# Side-chain replacements in a minibinder against a histidine phosphatase

The target is a histidine phosphatase family protein.

Target sequence: MATRVLFLARHGEQDRPEAGTDTGLTGRGRRQATLLGERLRRTPLTAVHHGPLRRAAETAGLVAAALPGVPVYADETVGDHLPHDTAPAGLPPAYAGLLAGFDEPDRIDGPRRTAEAVARFAAPPADGDVRELVVTHAFLIAWLVRHALDAPERRWLGLNFHNGGLTVIRYSSGGPPTLIALNDVAHLPPDLRATGLPPPYTF

Starting binder: MKIKYPKPKDIDGNKYLILEFEDGKVKIKVKDSPKKEEFAKKLAENDVEIPPDDLKDTFEFYYEMYENRF

Modelled complex:
């Protein structure tokens, strides 16, 4: 039976100038990406995929510097997409606030792209074993974890991930997916462990 | 509490966004940015309620949650 071991990484800390939208990494973000690459240098990876936005691409480039000979691909489906058009009714105010920020194009295009990513990555491989890294965003990682656990659709909202954090899912035809690791930050020193949330919500 | 209408204001050369609740009975002031003003309007349009405790900090948290794509 062929297996997929899917390694999911959230991009490093983004350099967010006041007005910028598609920017690369801070110095901290670059260190997070470099440490992730050092952690993965002993893991036999068959490919690296990354979303199209600068923060994901720069993270993947720094990781790939530790992975000579591993091919690197850009993939539009693992971009920063709203994964599900989740109804805000009945949700806690924080989630309703988050969802209110997205408009109709996001609610149509995001789930479509996310479904394509699920079809491509969230299944056993057609041929031979693969170990693939996907450098992406918290939303897709949350959706893929939700999908692997067969949790109710809106529960993707209950998941968050550190910049440079690592989540690992194994797919095989012999049973349901196995969540091997969830938001593992062992490669990051405490001062680099951040999600972007304000201090009351950090640990 | 529902946000009524966010209004930009310049106070002593500093730009703020005034958020009004309860028909103007409660007002808070946050540092302005075009993205915060737009986000506040979307919260109002979608009838999103902000809990009354720590109103300013809670709005800033919702904005950061949205802006950081969590």
């Amino acid at each position: 039976m062929a297996t997929r071991v899917l390694f999911l990484a959230r991009h490093g800390e983004q350099d967010r100038p006041e007005a910028g939208t598609d920017t690369g990494l801070t110095g901290r973000g670059r260190r997070q990406a470099t440490l992730l690459g050092e952690r993965l240098r002993r893991t036999p990876l068959t490919a690296v995929h990354h979303g199209p936005l600068r923060r994901a691409a720069e993270t993947a480039g720094l990781v790939a510097a530790a992975l000579p000979g591993v091919p690197v691909y850009a993939d539009e489906t693992v971009g920063d997409h709203l994964p599900h058009d989740t109804a805000p009714a009945g949700l806690p105010p924080a989630y309703a606030g988050l969802l209110a920020g997205f408009d109709e194009p996001d609610r149509i295009d995001g789930p479509r792209r996310t479904a394509e990513a699920v079809a491509r990555f969230a299944a056993p491989p057609a041929d031979g074993d693969v170990r693939e890294l996907v450098v992406t965003h918290a939303f897709l990682i949350a959706w893929l974890v939700r999908h692997a656990l067969d949790a109710p659709e809106r529960r993707w909202l209950g998941l968050n991930f550190h910049n440079g954090g690592l989540t690992v899912i194994r797919y095989s035809s012999g049973g349901p997916p196995t969540l091997i690791a969830l938001n593992d930050v062992a490669h990051l020193p405490p001062d680099l462990r951040a999600t972007g949330l304000p201090p009351p919500y950090t640990f | 509490m529902k946000i009524k209408y966010p209004k930009p204001k310049d106070i002593d050369g500093n730009k703020y966004l005034i958020l009004e609740f309860e028909d103007g009975k409660v007002k808070i002031k946050v540092k302005d940015s075009p993205k915060k003003e737009e986000f506040a309007k979307k919260l109002a349009e979608n009838d999103v309620e902000i809990p009354p405790d720590d109103l300013k900090d809670t709005f800033e948290f919702y904005y950061e949650m949205y802006e950081n794509r969590f």

All structures and outcomes here are computer predictions of binding rather than measurements.

1. What happens when the starting binder, the first parent, takes the loop replacement Arg69 to Leu? Result: The design ranks lower. Arg69 forms a salt bridge with target Asp80 and lies against target Phe102 and Phe139. With leucine, the binder cannot be placed reliably, plausibly because Asp80 loses its charged partner.

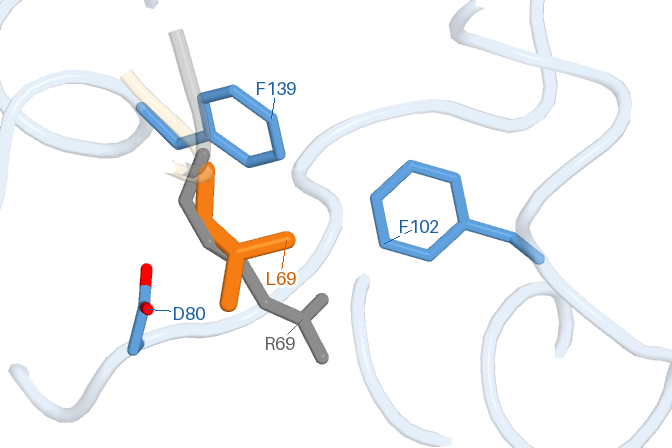
Arg69 to Leu, with the old side chain in gray, the new in orange, and target Asp80, Phe102 and Phe139 in blue. Throughout, dashed lines are the polar contacts of just the one model drawn; some don't hold up in repeat predictions, and the text doesn't count them.

2. How does Asn68 to Glu, in the binder's second helix, fare? Result: Predicted affinity decreases. Asn68 hydrogen-bonds through its backbone to target Arg10 and through its side chain to the backbone of target Gly196. Glutamate cannot donate a hydrogen bond as the amide can, which may matter, but its modelled complex is too uncertain to tell.

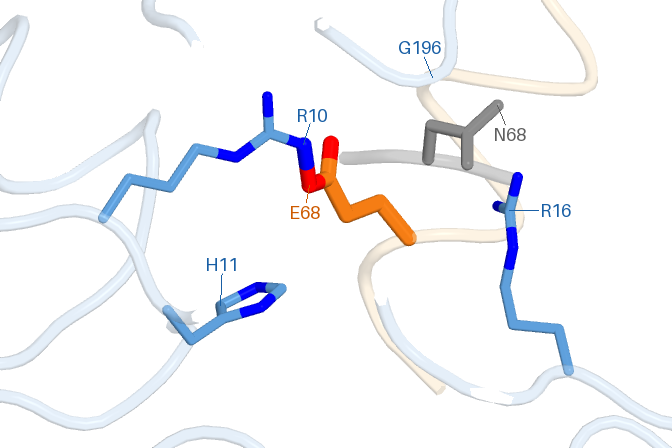
Asn68 to Glu, with target Arg10, His11, Arg16 and Gly196.

3. And Asn68 to Leu? Result: This design scores below the parent, again without a dependable binding geometry. Leucine is close to asparagine in size but nonpolar, so both replacements suggest that the small amide suits the target backbone at Gly196.

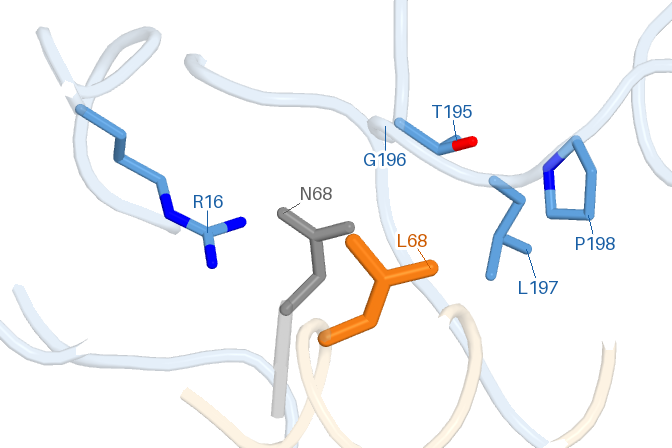
Asn68 to Leu, with target Arg16, Gly196 and Leu197.

4. What follows from combining Phe61 to Leu, Tyr62 to Met and Tyr66 to Phe in the second helix with Phe70 to Arg at the binder's end? Result: The design ranks far higher and becomes the parent. Phe70 rested on target Asn160 and Leu197. Arg70 instead forms a salt bridge with target Asp80, lies against Phe102 and Phe139, and hydrogen-bonds through its backbone to Arg10, His11 and Ala138. Binder Arg69 stops packing against Asp80. Leu61 keeps target Tyr201 and trades Pro198 for Ala94, while Met62 keeps target Pro93 and trades Ala94 for Gly97. Phe66 still covers target Leu98, Gly101 and Phe102. The tyrosines' hydrogen bonds to the target backbone disappear. No single replacement can take the credit.

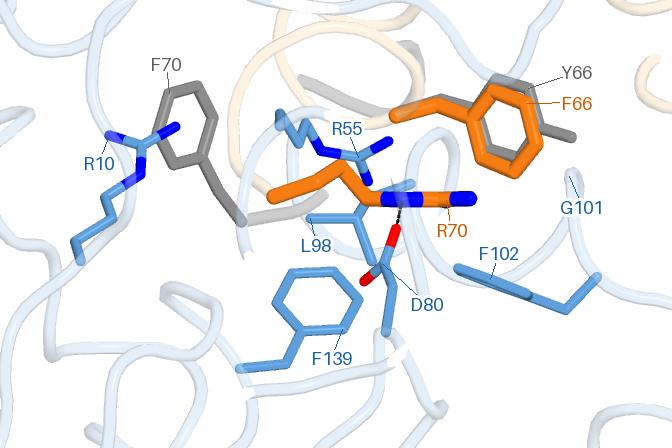
Phe70 to Arg and Tyr66 to Phe, with the old binder overlaid on the new pose, near target Asp80, Leu98, Phe102 and Phe139.

5. What does Val48 to Ser do in a binder loop? Result: It comes out behind in the prediction. Either side chain only grazes target Ala100, so direct contacts explain little. Elsewhere, binder Met65 shifts from target Tyr95 to Pro198.

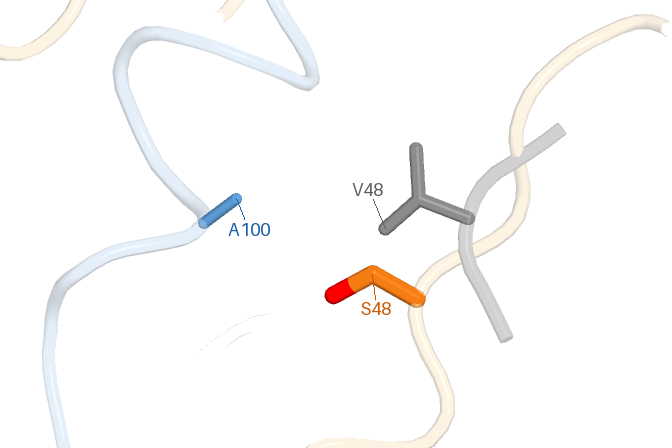
Val48 to Ser, beside target Ala100.

6. How does Glu67 to Val, in the second helix, compare? Result: Predicted affinity increases, and this design is the new parent. Glu67 made a salt bridge and a backbone hydrogen bond with target Arg16, whereas valine nestles against target Pro17 and Glu18. Binder Pro34 and Tyr63 also gain contact with Glu18, the tyrosine forming a hydrogen bond. Removing a negative charge may let this acidic target residue settle closer.

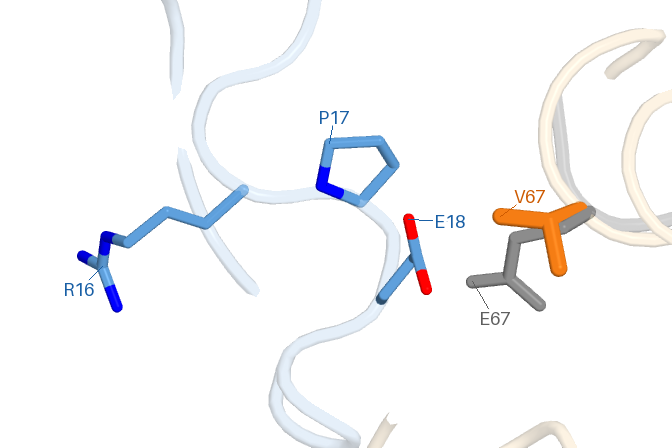
Glu67 to Val, with target Arg16, Pro17 and Glu18.

7. What is the effect of Lys42 to Ala in the first helix? Result: The design scores far below the parent. Lysine lies along target Gly101, hydrogen-bonds to its backbone and forms a salt bridge with target Asp103. Alanine hardly reaches target Ala100 and Gly101, and several binder contacts with target Glu18 also vanish. Length and a charged tip both probably count here.

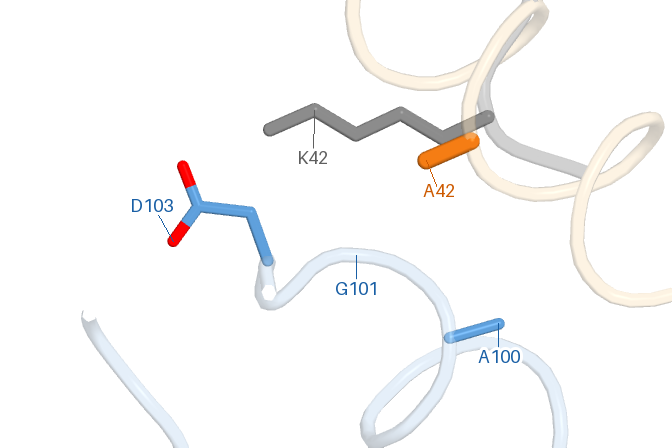
Lys42 to Ala, with target Ala100, Gly101 and Asp103.

8. What if the binder's last residue reverts, Arg70 to Phe? Result: The replacement is expected to reduce affinity. The ring settles among target Leu98, Phe139, Leu157, Leu159 and Asn160, giving up the backbone hydrogen bonds to target Arg10, His11 and Ala138. Binder Arg69 takes over the salt bridge with target Asp80, apparently without making up the loss. This suggests that Arg70 contributes to the gain in design 4.

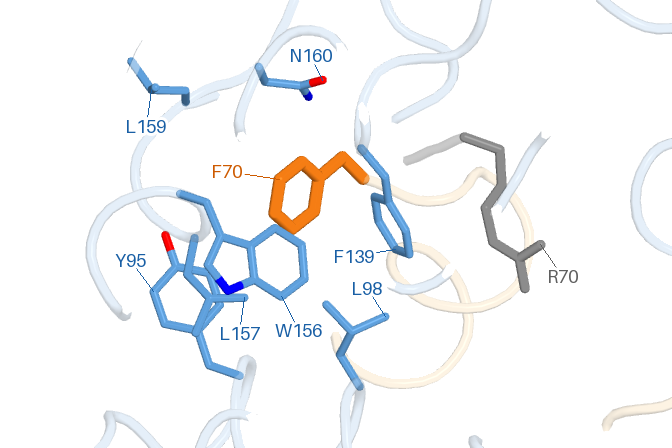
Arg70 to Phe, with the old binder overlaid on the new pose, near target Leu98, Phe139, Leu157 and Asn160.

9. Where does Arg70 to His rank? Result: Lower than the parent. Histidine preserves arginine's backbone hydrogen bonds and packing partners but offers target Asp80 a hydrogen bond in place of a salt bridge. A residue occupying this pocket seems to benefit from a full positive charge.

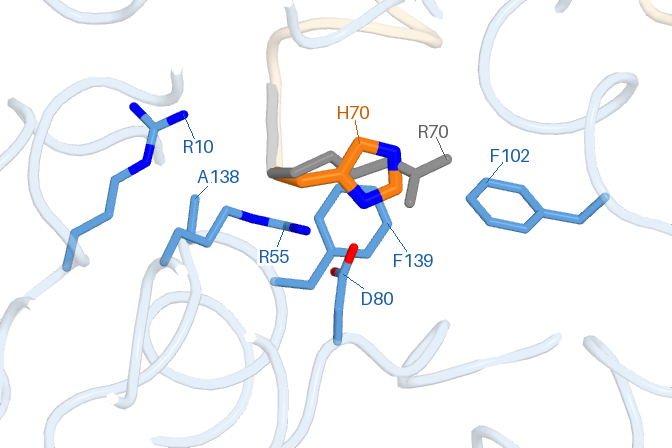
Arg70 to His, with target Arg10, Asp80, Phe102 and Phe139.

10. How does the first helix take Asn46 to Ile? Result: Predicted affinity decreases sharply. Asparagine hydrogen-bonds to the backbone of target Ala100, while isoleucine merely brushes target Ala96 and Ala100. Binder Phe39 also loses target Gly97, so the amide may help seat this helix.

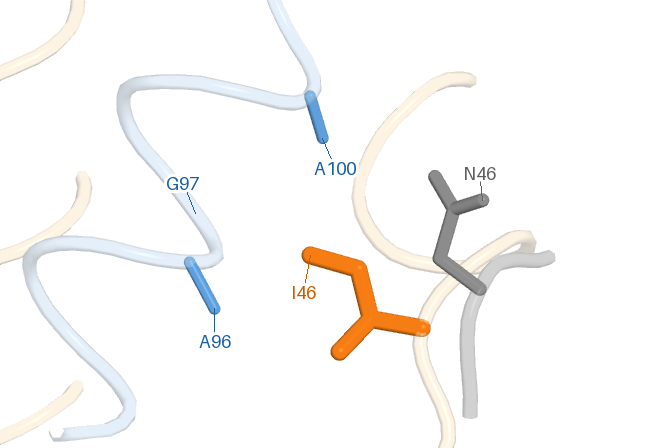
Asn46 to Ile, with the old binder overlaid on the new pose, near target Ala96, Gly97 and Ala100.

11. What comes of Thr58 to Met in the second helix? Result: The design comes out ahead in the prediction and is carried forward as the parent. Threonine scarcely reaches target Pro93, but methionine lies across both Pro93 and Ala94. The added nonpolar contact appears to outweigh the loss of the hydrogen bond from binder Asn68 to target Gly196.

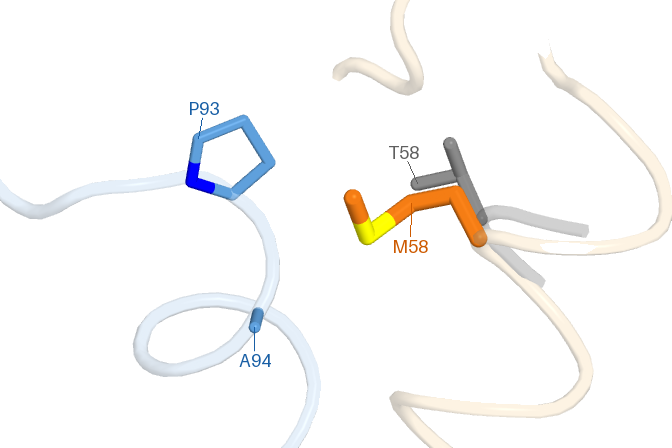
Thr58 to Met, with target Pro93 and Ala94.

12. How does the loop replacement Val48 to Ile score? Result: About level with the parent, which is retained. Valine skims target Ala96, Gly97 and Ala100, and the larger isoleucine sits against Ala100 without evident benefit. Together with the serine result, this suggests that nonpolar character matters more here than reach.

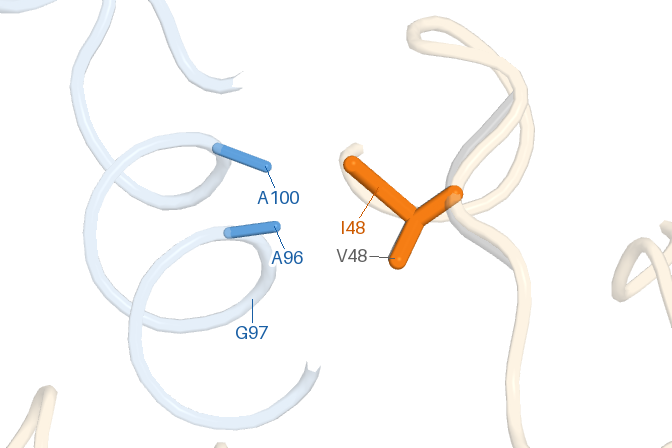
Val48 to Ile, with target Ala96, Gly97 and Ala100.

13. What does Arg69 to Leu do in the current parent? Result: Predicted affinity is essentially unchanged, and the parent stays. Arg69 now hydrogen-bonds to the backbone of target Leu157 and Leu159 and touches Asn160. Leucine keeps Asn160 and adds target Leu197. The contrast with design 1 probably arises because binder Arg70 now supplies the charge for target Asp80.

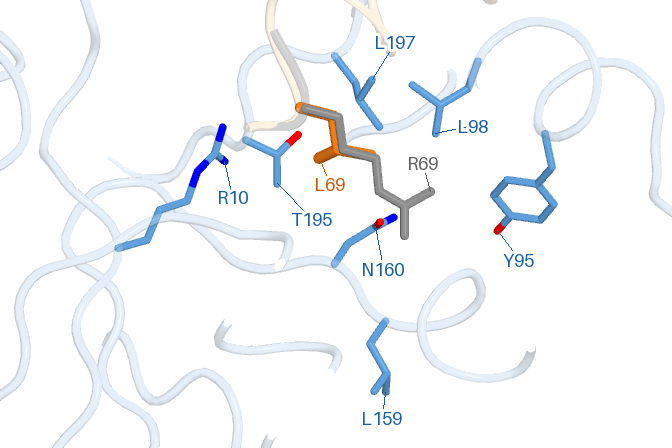
Arg69 to Leu, with target Leu159, Asn160 and Leu197.

14. What about Arg70 to Ile? Result: The design ranks about the same and is not adopted. Isoleucine leaves the pocket at target Asp80 for Asn160 and Leu197. Meanwhile, binder Lys42 gains a salt bridge with target Asp103, binder Leu61 meets target Pro198, and binder Asn68 regains its hydrogen bond to target Gly196. These gains may offset the vacated pocket and some lost contacts with target Pro17 and Glu18, so arginine is not indispensable.

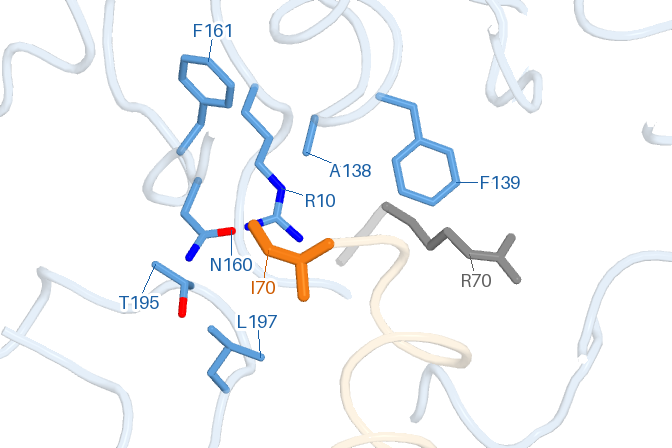
Arg70 to Ile, with the old binder overlaid on the new pose, near target Phe139, Asn160 and Leu197.

15. What happens with Tyr5 to Glu, in a loop near the binder's start? Result: The design ranks far lower. Neither residue makes lasting contact with the target, and the lost hydrogen bond from binder Ser33 to target Glu18 hardly explains the drop, since design 14 loses it too. Tyrosine may support the binder's own fold.

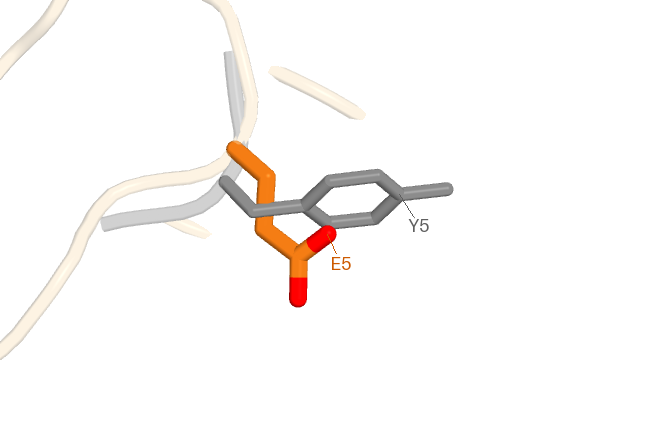
Tyr5 to Glu, with no target residue near enough to show.

16. How do Phe39 to Tyr, Met62 to Gly, Glu64 to Arg and Arg70 to His fare together? Result: They score far below the parent and yield no trustworthy complex. In the parent, Phe39 of the first helix covers target Gly97 and Gly101, Met62 covers target Pro93 and Gly97, and Glu64 only skirts target Gly196 and Leu197. Glycine may cost packing and helix stability, and histidine alone ranks lower in design 9, but the effects cannot be separated.

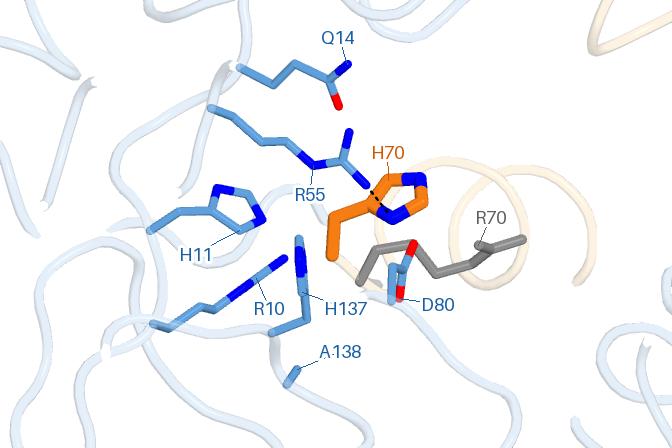
Arg70 to His, with target Arg10, His11, Asp80 and Ala138.

17. What is the combined effect of Pro8 to Ala, Leu61 to Lys, Asn68 to Lys and Arg70 to Gln? Result: Predicted affinity decreases greatly, and the binder's placement is uncertain. Pro8, in a binder strand, has no persistent target contact. The lysines put charge where Leu61 meets target Ala94 and Tyr201 and where Asn68 meets target Arg10, Pro17 and Gly196, while glutamine cannot form a salt bridge with target Asp80. Any of these replacements could contribute.

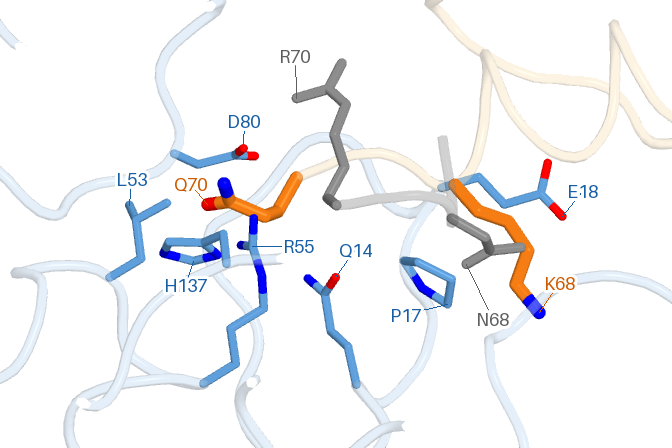
Arg70 to Gln and Asn68 to Lys, overlaid on the parent's pose, near target Pro17, Glu18 and Asp80.

Design 11 is the best overall, ranking far higher than the start with a confidently predicted interface. It carries Thr58 to Met, Phe61 to Leu, Tyr62 to Met, Tyr66 to Phe, Glu67 to Val and Phe70 to Arg.

Final binder: MKIKYPKPKDIDGNKYLILEFEDGKVKIKVKDSPKKEEFAKKLAENDVEIPPDDLKDMFELMYEMFVNRR

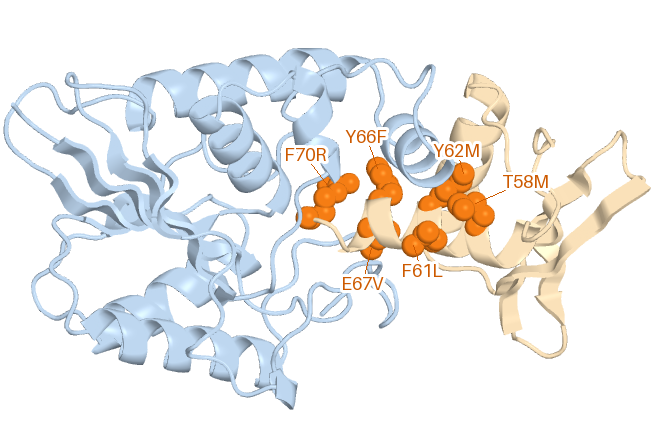
The final complex, with the target in pale blue, the binder in pale orange and side chains that differ from the start as orange spheres.

The predictions favor a nonpolar helix face, made of binder Met58, Leu61, Met62, Met65 and Phe66, along the target stretch from Pro93 to Phe102. Beside it, binder Phe39 covers the target's glycines, while Lys42 and Asn46 offer polar groups able to reach its backbone. Binder position 67 does better with valine than glutamate next to target Pro17 and Glu18, and position 68 prefers asparagine. At the binder's end, the predictions favor an arginine paired with target Asp80, although isoleucine at 70 scores similarly through different contacts. With Arg70 present, position 69 tolerates leucine.

They disfavor alanine at binder position 42, isoleucine at 46, serine at 48, glutamate or leucine at 68, and phenylalanine or histidine at 70. Glutamate in place of Tyr5 is also best avoided, even though that binder residue lies outside the interface.